# Fitting a helical minibinder to a Shewanella DUF1285 protein

The site on this DUF1285 domain-containing protein from Shewanella mixes leucines and aromatic rings with charged side chains. A binder has to cover the greasy groups while leaving nearby charges in water or paired with a partner.

Target sequence: MSKTSDNREPGRVDTALQQLRQDNGLCTEKVLFNIDNQGQWFYLNEPLPTKFARLFSSILQRIDAEYFLITPVEKLKVSVESVALIIVDYRALENGSFELVTDLDTRFNIESVSGFITEEDGVFIDLPNGLGAKLGRACYYRFVEEYLLE

The starting design, a 92-residue minibinder: MSEEEERREEIREAFKELLKLAYRAIEADDEEELKEVLIKIMSLMTEAQFEFFMRQLMRKYKALERGEEFEEEELEEEVEEFFEELLEEEEE

The two are predicted to dock like this:
């Protein structure tokens, strides 16, 4: 008799997850994650590797001026000092839109140059899911030279 | 064996298997699998369990950058030690 897919042997992901049956999850008001003013992610004050930051950023949303990691059962607060994403490059497309590249190697599109919001302390962009972004330093000076001087 | 002891053993074994799965996903550079595991453990683990899990994964990632491999038996020993420490805290 060979074992079937219903055979729950130790070592299988589905079996392991079923054994972790608990209803409380993290369910904490404690802030476990922080994004500093340079866009660096931290977990309990320890820097996260970029791969983990990219994965967590994919479930990050801003709701009512607060940031959360969103799962099917939990909403975990993230402390964000400035913005969630740092833009390290942009490319203007022929149709007038822009492709933006973040320091996590993720990409976003905005429809026009009007999506860059100039403030006294930087150039900001509103991205999907309420995420705030800011041009990184080199990108900022390039943008000023290309679009704001004259 | 009491019902409480059986549940603790089941949780400990599940923790070992999830950690092994995550380690293998890191080694294979399988971002989709790693993301799936991380999302699920945020729903299923206590804060102490999640902290231990995250610290192990961050250590594994750093070890991978140095070209080091892990032994699954050593990982299981780390989990056993963690659960022994957790039990001691409950008894105080």
């Amino acid at each position: 008799m060979s074992k079937t897919s219903d055979n729950r042997e130790p070592g299988r992901v589905d079996t392991a997850l079923q054994q972790l049956r608990q209803d409380n999850g993290l369910c904490t008001e404690k802030v476990l994650f922080n994004i500093d003013n340079q866009g660096q992610w931290f977990y309990l004050n320890e820097p996260l590797p970029t791969k983990f930051a990219r994965l967590f950023s994919s479930i990050l949303q801003r709701i009512d001026a607060e940031y959360f990691l969103i799962t099917p059962v939990e909403k975990l607060k993230v402390s964000v000092e400035s913005v969630a994403l740092i833009i390290v490059d942009y490319r203007a497309l022929e149709n007038g839109s822009f492709e933006l590249v973040t320091d996590l190697d993720t990409r976003f599109n905005i429809e026009s140059v009007s999506g860059f919001i100039t403030e006294e302390d930087g150039v900001f962009i509103d991205l999907p899911n309420g995420l705030g972004a800011k041009l990184g330093r080199a990108c900022y000076y390039r943008f000023v030279e290309e679009y704001l001087l004259e | 064996m009491s019902e409480e002891e059986e549940r603790r053993e089941e949780i400990r074994e599940a923790f070992k298997e999830l950690l092994k799965l995550a380690y293998r996903a890191i080694e294979a550079d399988d971002e989709e699998e790693l993301k799936e595991v991380l999302i699920k453990i945020m729903s299923l683990m206590t804060e102490a369990q999640f902290e231990f899990f995250m610290r192990q994964l961050m250590r594994k990632y750093k070890a991978l950058e140095r070209g080091e491999e892990f032994e699954e038996e050593e990982l299981e020993e780390e989990v056993e030690e963690f659960f022994e420490e957790l039990l001691e805290e409950e008894e105080e």

All structures and binding outcomes here were computed rather than measured. Each mutant was built on the working design, the best so far, and compared with it.

## Where helices 2 and 3 meet the target

The first mutant, I39N, replaced a helix 2 isoleucine that rested on target Thr71. Predicted binding favored the working design by a wide margin. Asparagine only grazed Thr71, and binder Lys35 lost its hydrogen bond to target Ser58. A polar amide was probably a poor substitute for branched hydrocarbon here.

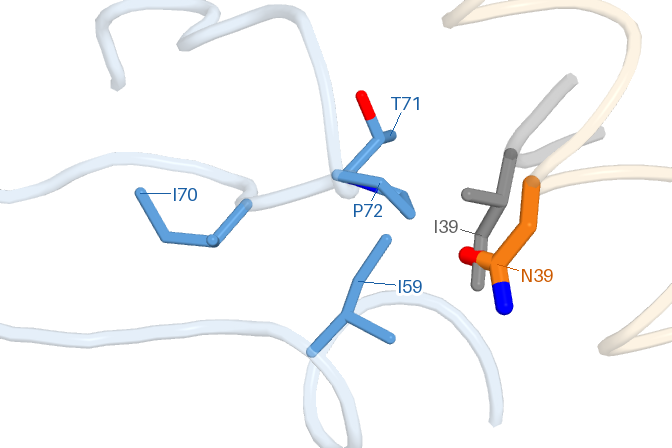
I39N near target Ile59, Ile70, Thr71 and Pro72, with the old side chain gray, the new one orange and target residues blue. Here and below, any dashes link polar atoms that lie close in one sampled model; a bond that most other predictions lack is treated as absent in the text.

E51A shortened a helix 3 glutamate that lay against target Leu44. Modelled affinity stayed about level with the working design. Alanine gave up that contact and just brushed target Tyr43, suggesting that the glutamate's packing contributed little.

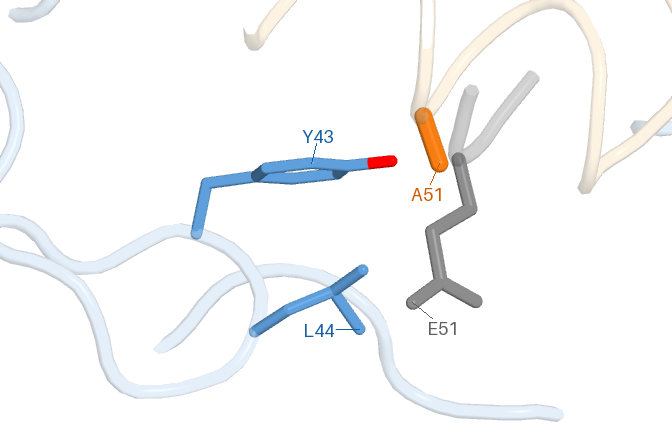
E51A beside target Tyr43 and Leu44.

E10D+M42V changed binder Glu10, which skimmed target Gln19, and binder Met42, which packed against target Leu26, Leu69, Thr71 and Leu76 and made a backbone hydrogen bond to Leu26. In predicted binding, this was a step backward. Asp10 formed a salt bridge with target Arg12, but Val42 kept only the Thr71 contact. Valine may have been too small for the pocket, although neither change was tested alone.

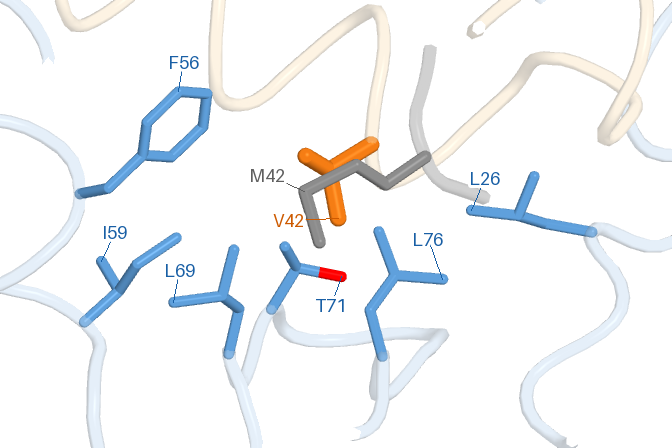
M42V among target Leu26, Phe56, Ile59, Leu69, Thr71 and Leu76.

## Charged side chains at the rim

K40Y put an aromatic ring in place of a helix 2 lysine that leaned on target Leu17. The computed outcome was no real change in binding. Tyrosine packed against target Asp14 instead and hydrogen-bonded to it, including its backbone. Trading one peripheral contact for another apparently brought no net benefit.

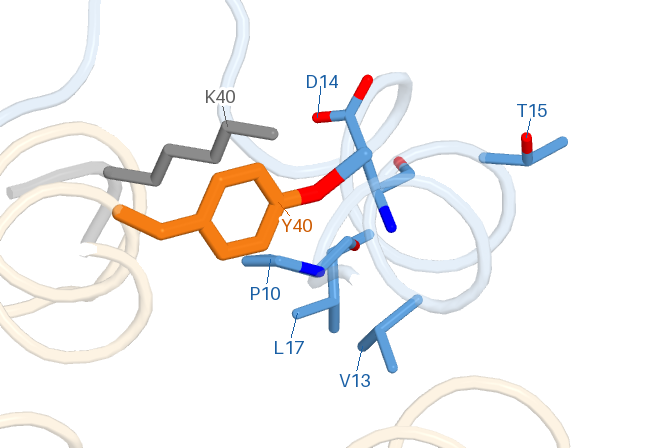
K40Y near target Val13, Asp14, Thr15 and Leu17.

D29E lengthened a binder loop aspartate that formed a salt bridge with target Lys51. It was worth a look because it left predicted binding essentially unmoved. Glutamate barely reached the lysine, so this bridge seemed dispensable, perhaps because binder Glu31 also paired with Lys51 in the working design.

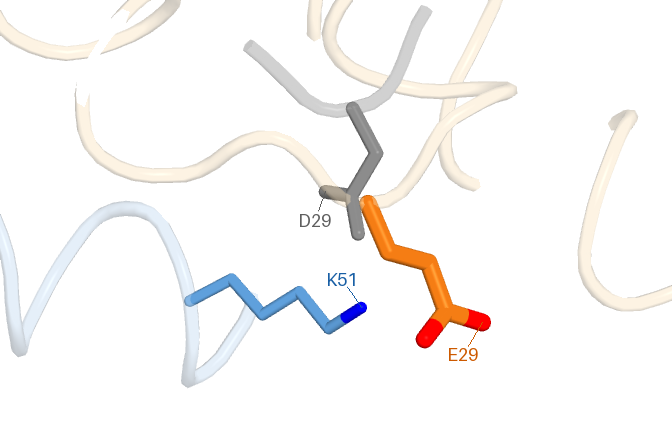
D29E beside target Lys51.

## The aromatic face and its borders

K40I+F50L changed binder Lys40, on target Leu17, and binder Phe50, which nestled against target Leu26, Phe33 and Tyr43. The predicted advantage went heavily to the working design. Ile40 found no stable partner, Leu50 made only glancing contacts, and binder Met42 lost target Leu69. New contacts elsewhere did not compensate. Since position 40 had tolerated tyrosine, losing the broad phenyl ring was the likelier cause, though the pairing left this unproven.

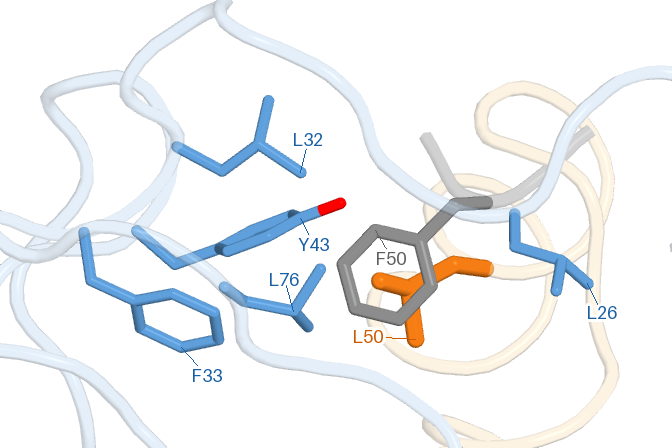
F50L among target Leu26, Leu32, Phe33, Tyr43 and Leu76.

L38E+K40N replaced binder Leu38, which touched target Phe56, along with Lys40 on target Leu17. This mutant's modelled affinity sank below that of the working design. Asn40 retained the Leu17 contact, while Glu38 lay against target Phe52, Leu55 and Phe56. Stripping water from a carboxylate among nonpolar groups is costly, which could explain a loss despite the added contacts.

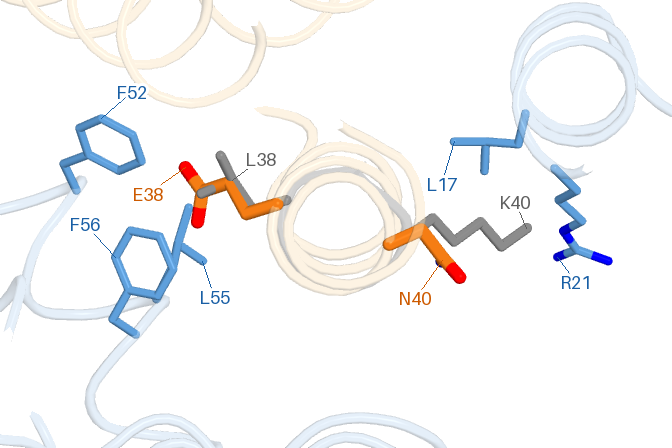
L38E+K40N with target Leu17, Arg21, Phe52, Leu55 and Phe56.

L44T+M58L changed binder Leu44, which rested on target Leu17, and binder Met58, which packed against target Glu46, Leu48, Pro49 and Phe52. In predicted binding, the pair was an improvement, and it became the working design. Thr44 lightly touched target Leu17, Leu20, Arg21 and nearby residues. Leu58 kept the nonpolar partners and dropped Glu46, while binder Ala14 picked up target Gln19. The less flexible leucine may have suited this patch better, but the credit belonged to the pair.

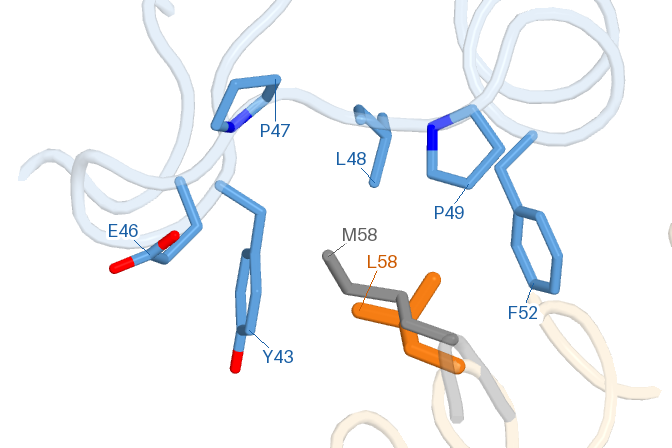
M58L beside target Tyr43, Glu46, Leu48, Pro49 and Phe52.

## Along the target's first helix and the following loop

K40F+M45A replaced binder Lys40, which now bridged to target Asp14 as well as touching Leu17, and binder Met45, whose backbone hydrogen-bonded to target Leu26. The computed result was no appreciable shift in binding. Phe40 stayed on Leu17, while Ala45 only brushed target Gly25 and Leu26. Neither the salt bridge nor the backbone bond appeared essential, unless the changes offset each other.

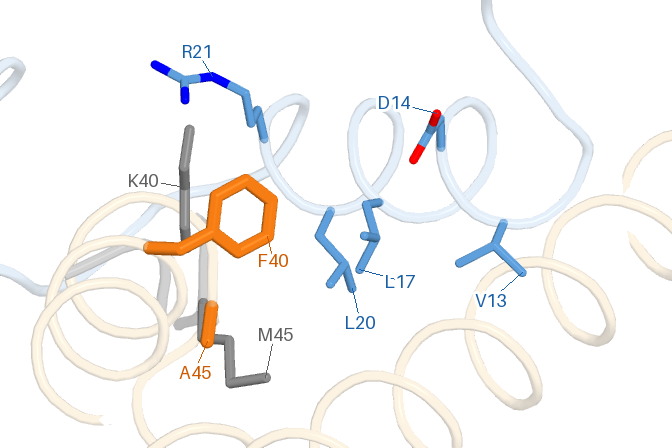
K40F+M45A near target Val13, Asp14, Leu17, Leu20 and Arg21.

L34F+E47K enlarged binder Leu34, on target Phe52 and Leu55, and reversed the charge of binder Glu47, which touched target Leu26 and paired with target Lys30. The mutant was instructive because it impaired predicted binding. Phe34 kept the same partners, but Lys47 brought a positive charge close to Lys30, and binder Glu31 lost its bridge to target Lys51. Repulsion was a plausible cause, though the bulkier ring may have contributed.

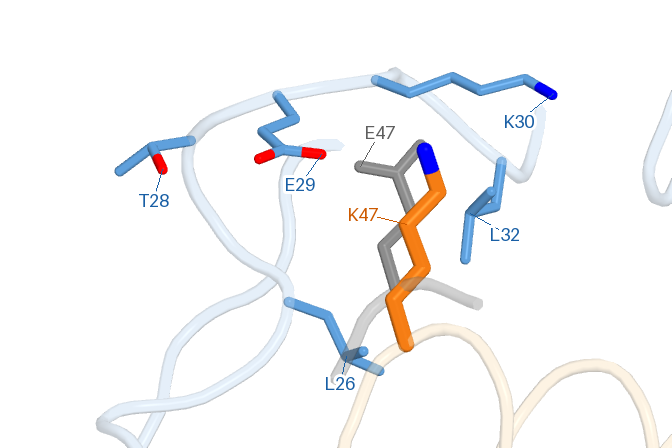
E47K near target Leu26, Thr28, Glu29, Lys30 and Leu32.

T44Q lengthened binder Thr44, which made only light contacts around target Leu17, Leu20 and Arg21. Against the working design, predicted binding was a tie. Gln44 packed on Leu17 and made a hydrogen bond involving backbone with Arg21, while binder Met45 lost its backbone bond to target Leu26. The gains and losses may have cancelled.

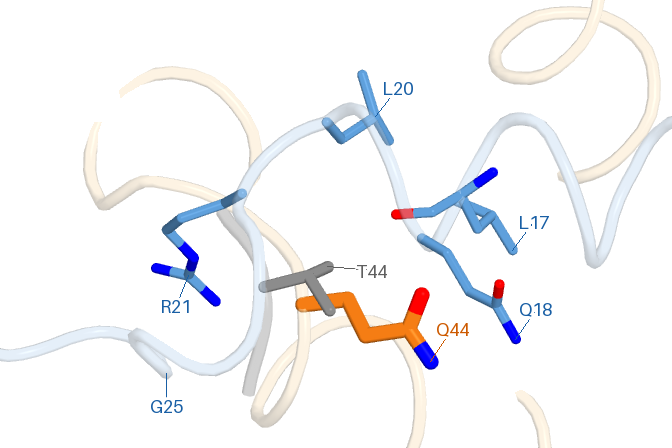
T44Q beside target Leu17, Gln18, Leu20, Arg21 and Gly25.

R7S+E10Y changed two residues on binder helix 1: Arg7, hydrogen-bonded to target Gln22, and Glu10, grazing target Gln19. Expected affinity remained roughly where it had been. Ser7 had no lasting contact and Tyr10 still only grazed Gln19, suggesting that this end of the helix carried little of the interface.

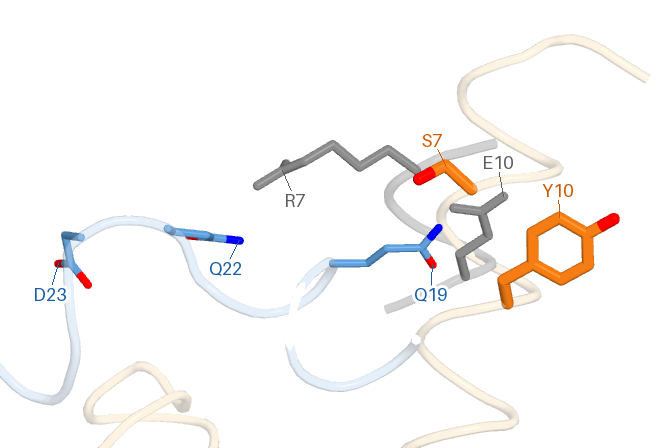
R7S+E10Y near target Gln19, Gln22 and Asp23.

## The pockets beside target Phe56 and Phe52

M42I replaced binder Met42, which in the working design touched target Leu26, Phe56, Ile59, Leu69, Thr71 and Leu76 and kept its backbone bond to Leu26. For predicted binding, this was a step forward, and the change joined the working design. Ile42 packed only against Phe56, Leu69 and Thr71 and lacked the backbone bond, while binder Leu58 gained target Tyr43. The shorter contact list did not itself explain the gain. Isoleucine may have offered a firmer fit than methionine, with reach that valine lacked.

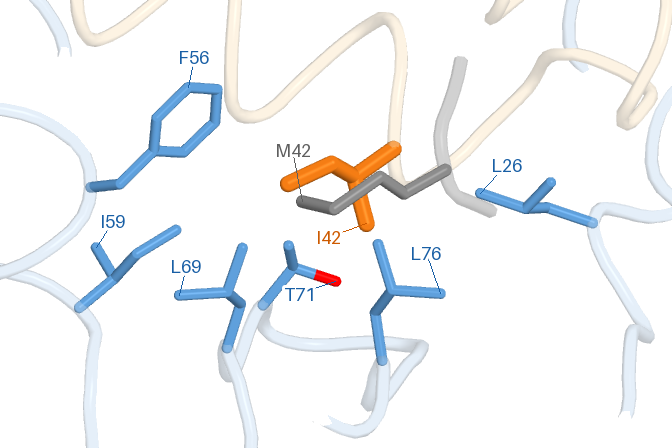
M42I among target Leu26, Phe56, Ile59, Leu69, Thr71 and Leu76.

T44N exchanged binder Thr44, still lightly touching target Leu17, Leu20 and Arg21, for an amide. The modelled outcome was neither a gain nor a loss in binding. Asn44 settled more closely on Leu20 and Arg21. Together with the glutamine result, this suggested a position that accepted various neutral polar side chains.

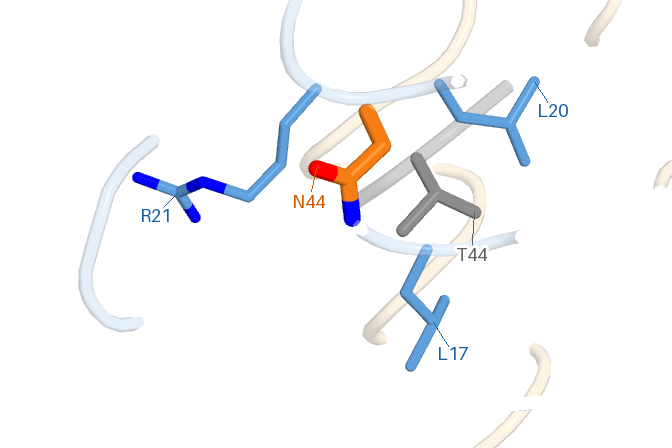
T44N beside target Leu17, Leu20 and Arg21.

L58N replaced binder Leu58, which packed against target Tyr43, Leu48, Pro49 and Phe52. It deserved attention because it sharply weakened predicted binding. Asparagine kept only Pro49, and binder Ile42 shifted from target Leu69 to Leu76. Although similar in size to leucine, the amide probably could not provide the greasy surface that both leucine and methionine had offered.

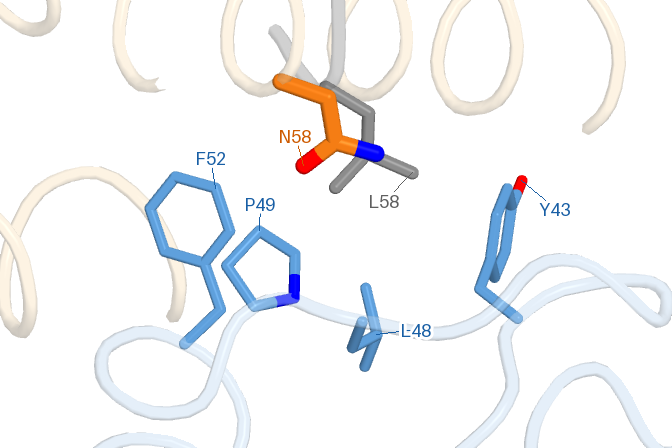
L58N beside target Tyr43, Leu48, Pro49 and Phe52.

## What this target wants from a binder

The best design carried M42I+L44T+M58L. It was predicted to bind far better than the start, with a confidently modelled interface.

Final sequence: MSEEEERREEIREAFKELLKLAYRAIEADDEEELKEVLIKIISTMTEAQFEFFMRQLLRKYKALERGEEFEEEELEEEVEEFFEELLEEEEE

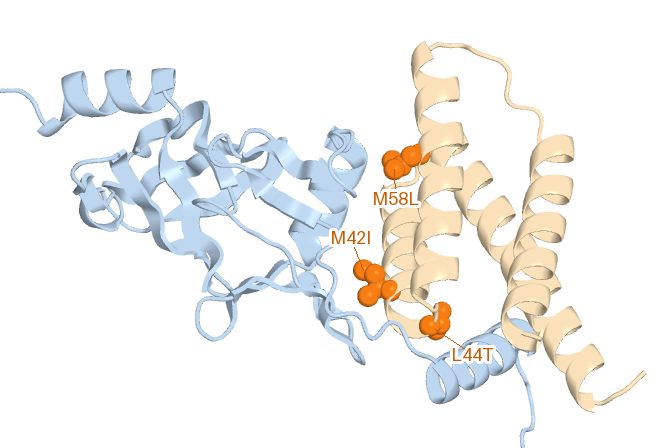
The whole final complex, with the target pale blue, the binder pale orange and side chains that differ from the start as orange spheres.

The predictions favor a hydrophobic core on binder helices 2 and 3. Single changes gave the clearest evidence: isoleucine at 39 against target Thr71, isoleucine at 42 against target Phe56, Leu69 and Thr71, and a nonpolar residue such as leucine at 58 against target Tyr43, Leu48, Pro49 and Phe52. Paired changes also pointed to keeping binder Phe50 by target Phe33 and Tyr43, and binder Leu38 by target Phe52, Leu55 and Phe56.

The rim appears more forgiving. Binder positions 7, 10, 29, 40, 44, 45 and 51 each accepted a substitution with little predicted effect, and extra hydrogen bonds there brought no evident gain. The predictions argue against polar amides at binder positions 39 and 58 and, less certainly, against a charge at 38, undersized side chains at 42 or 50, and a positive charge at 47 facing target Lys30.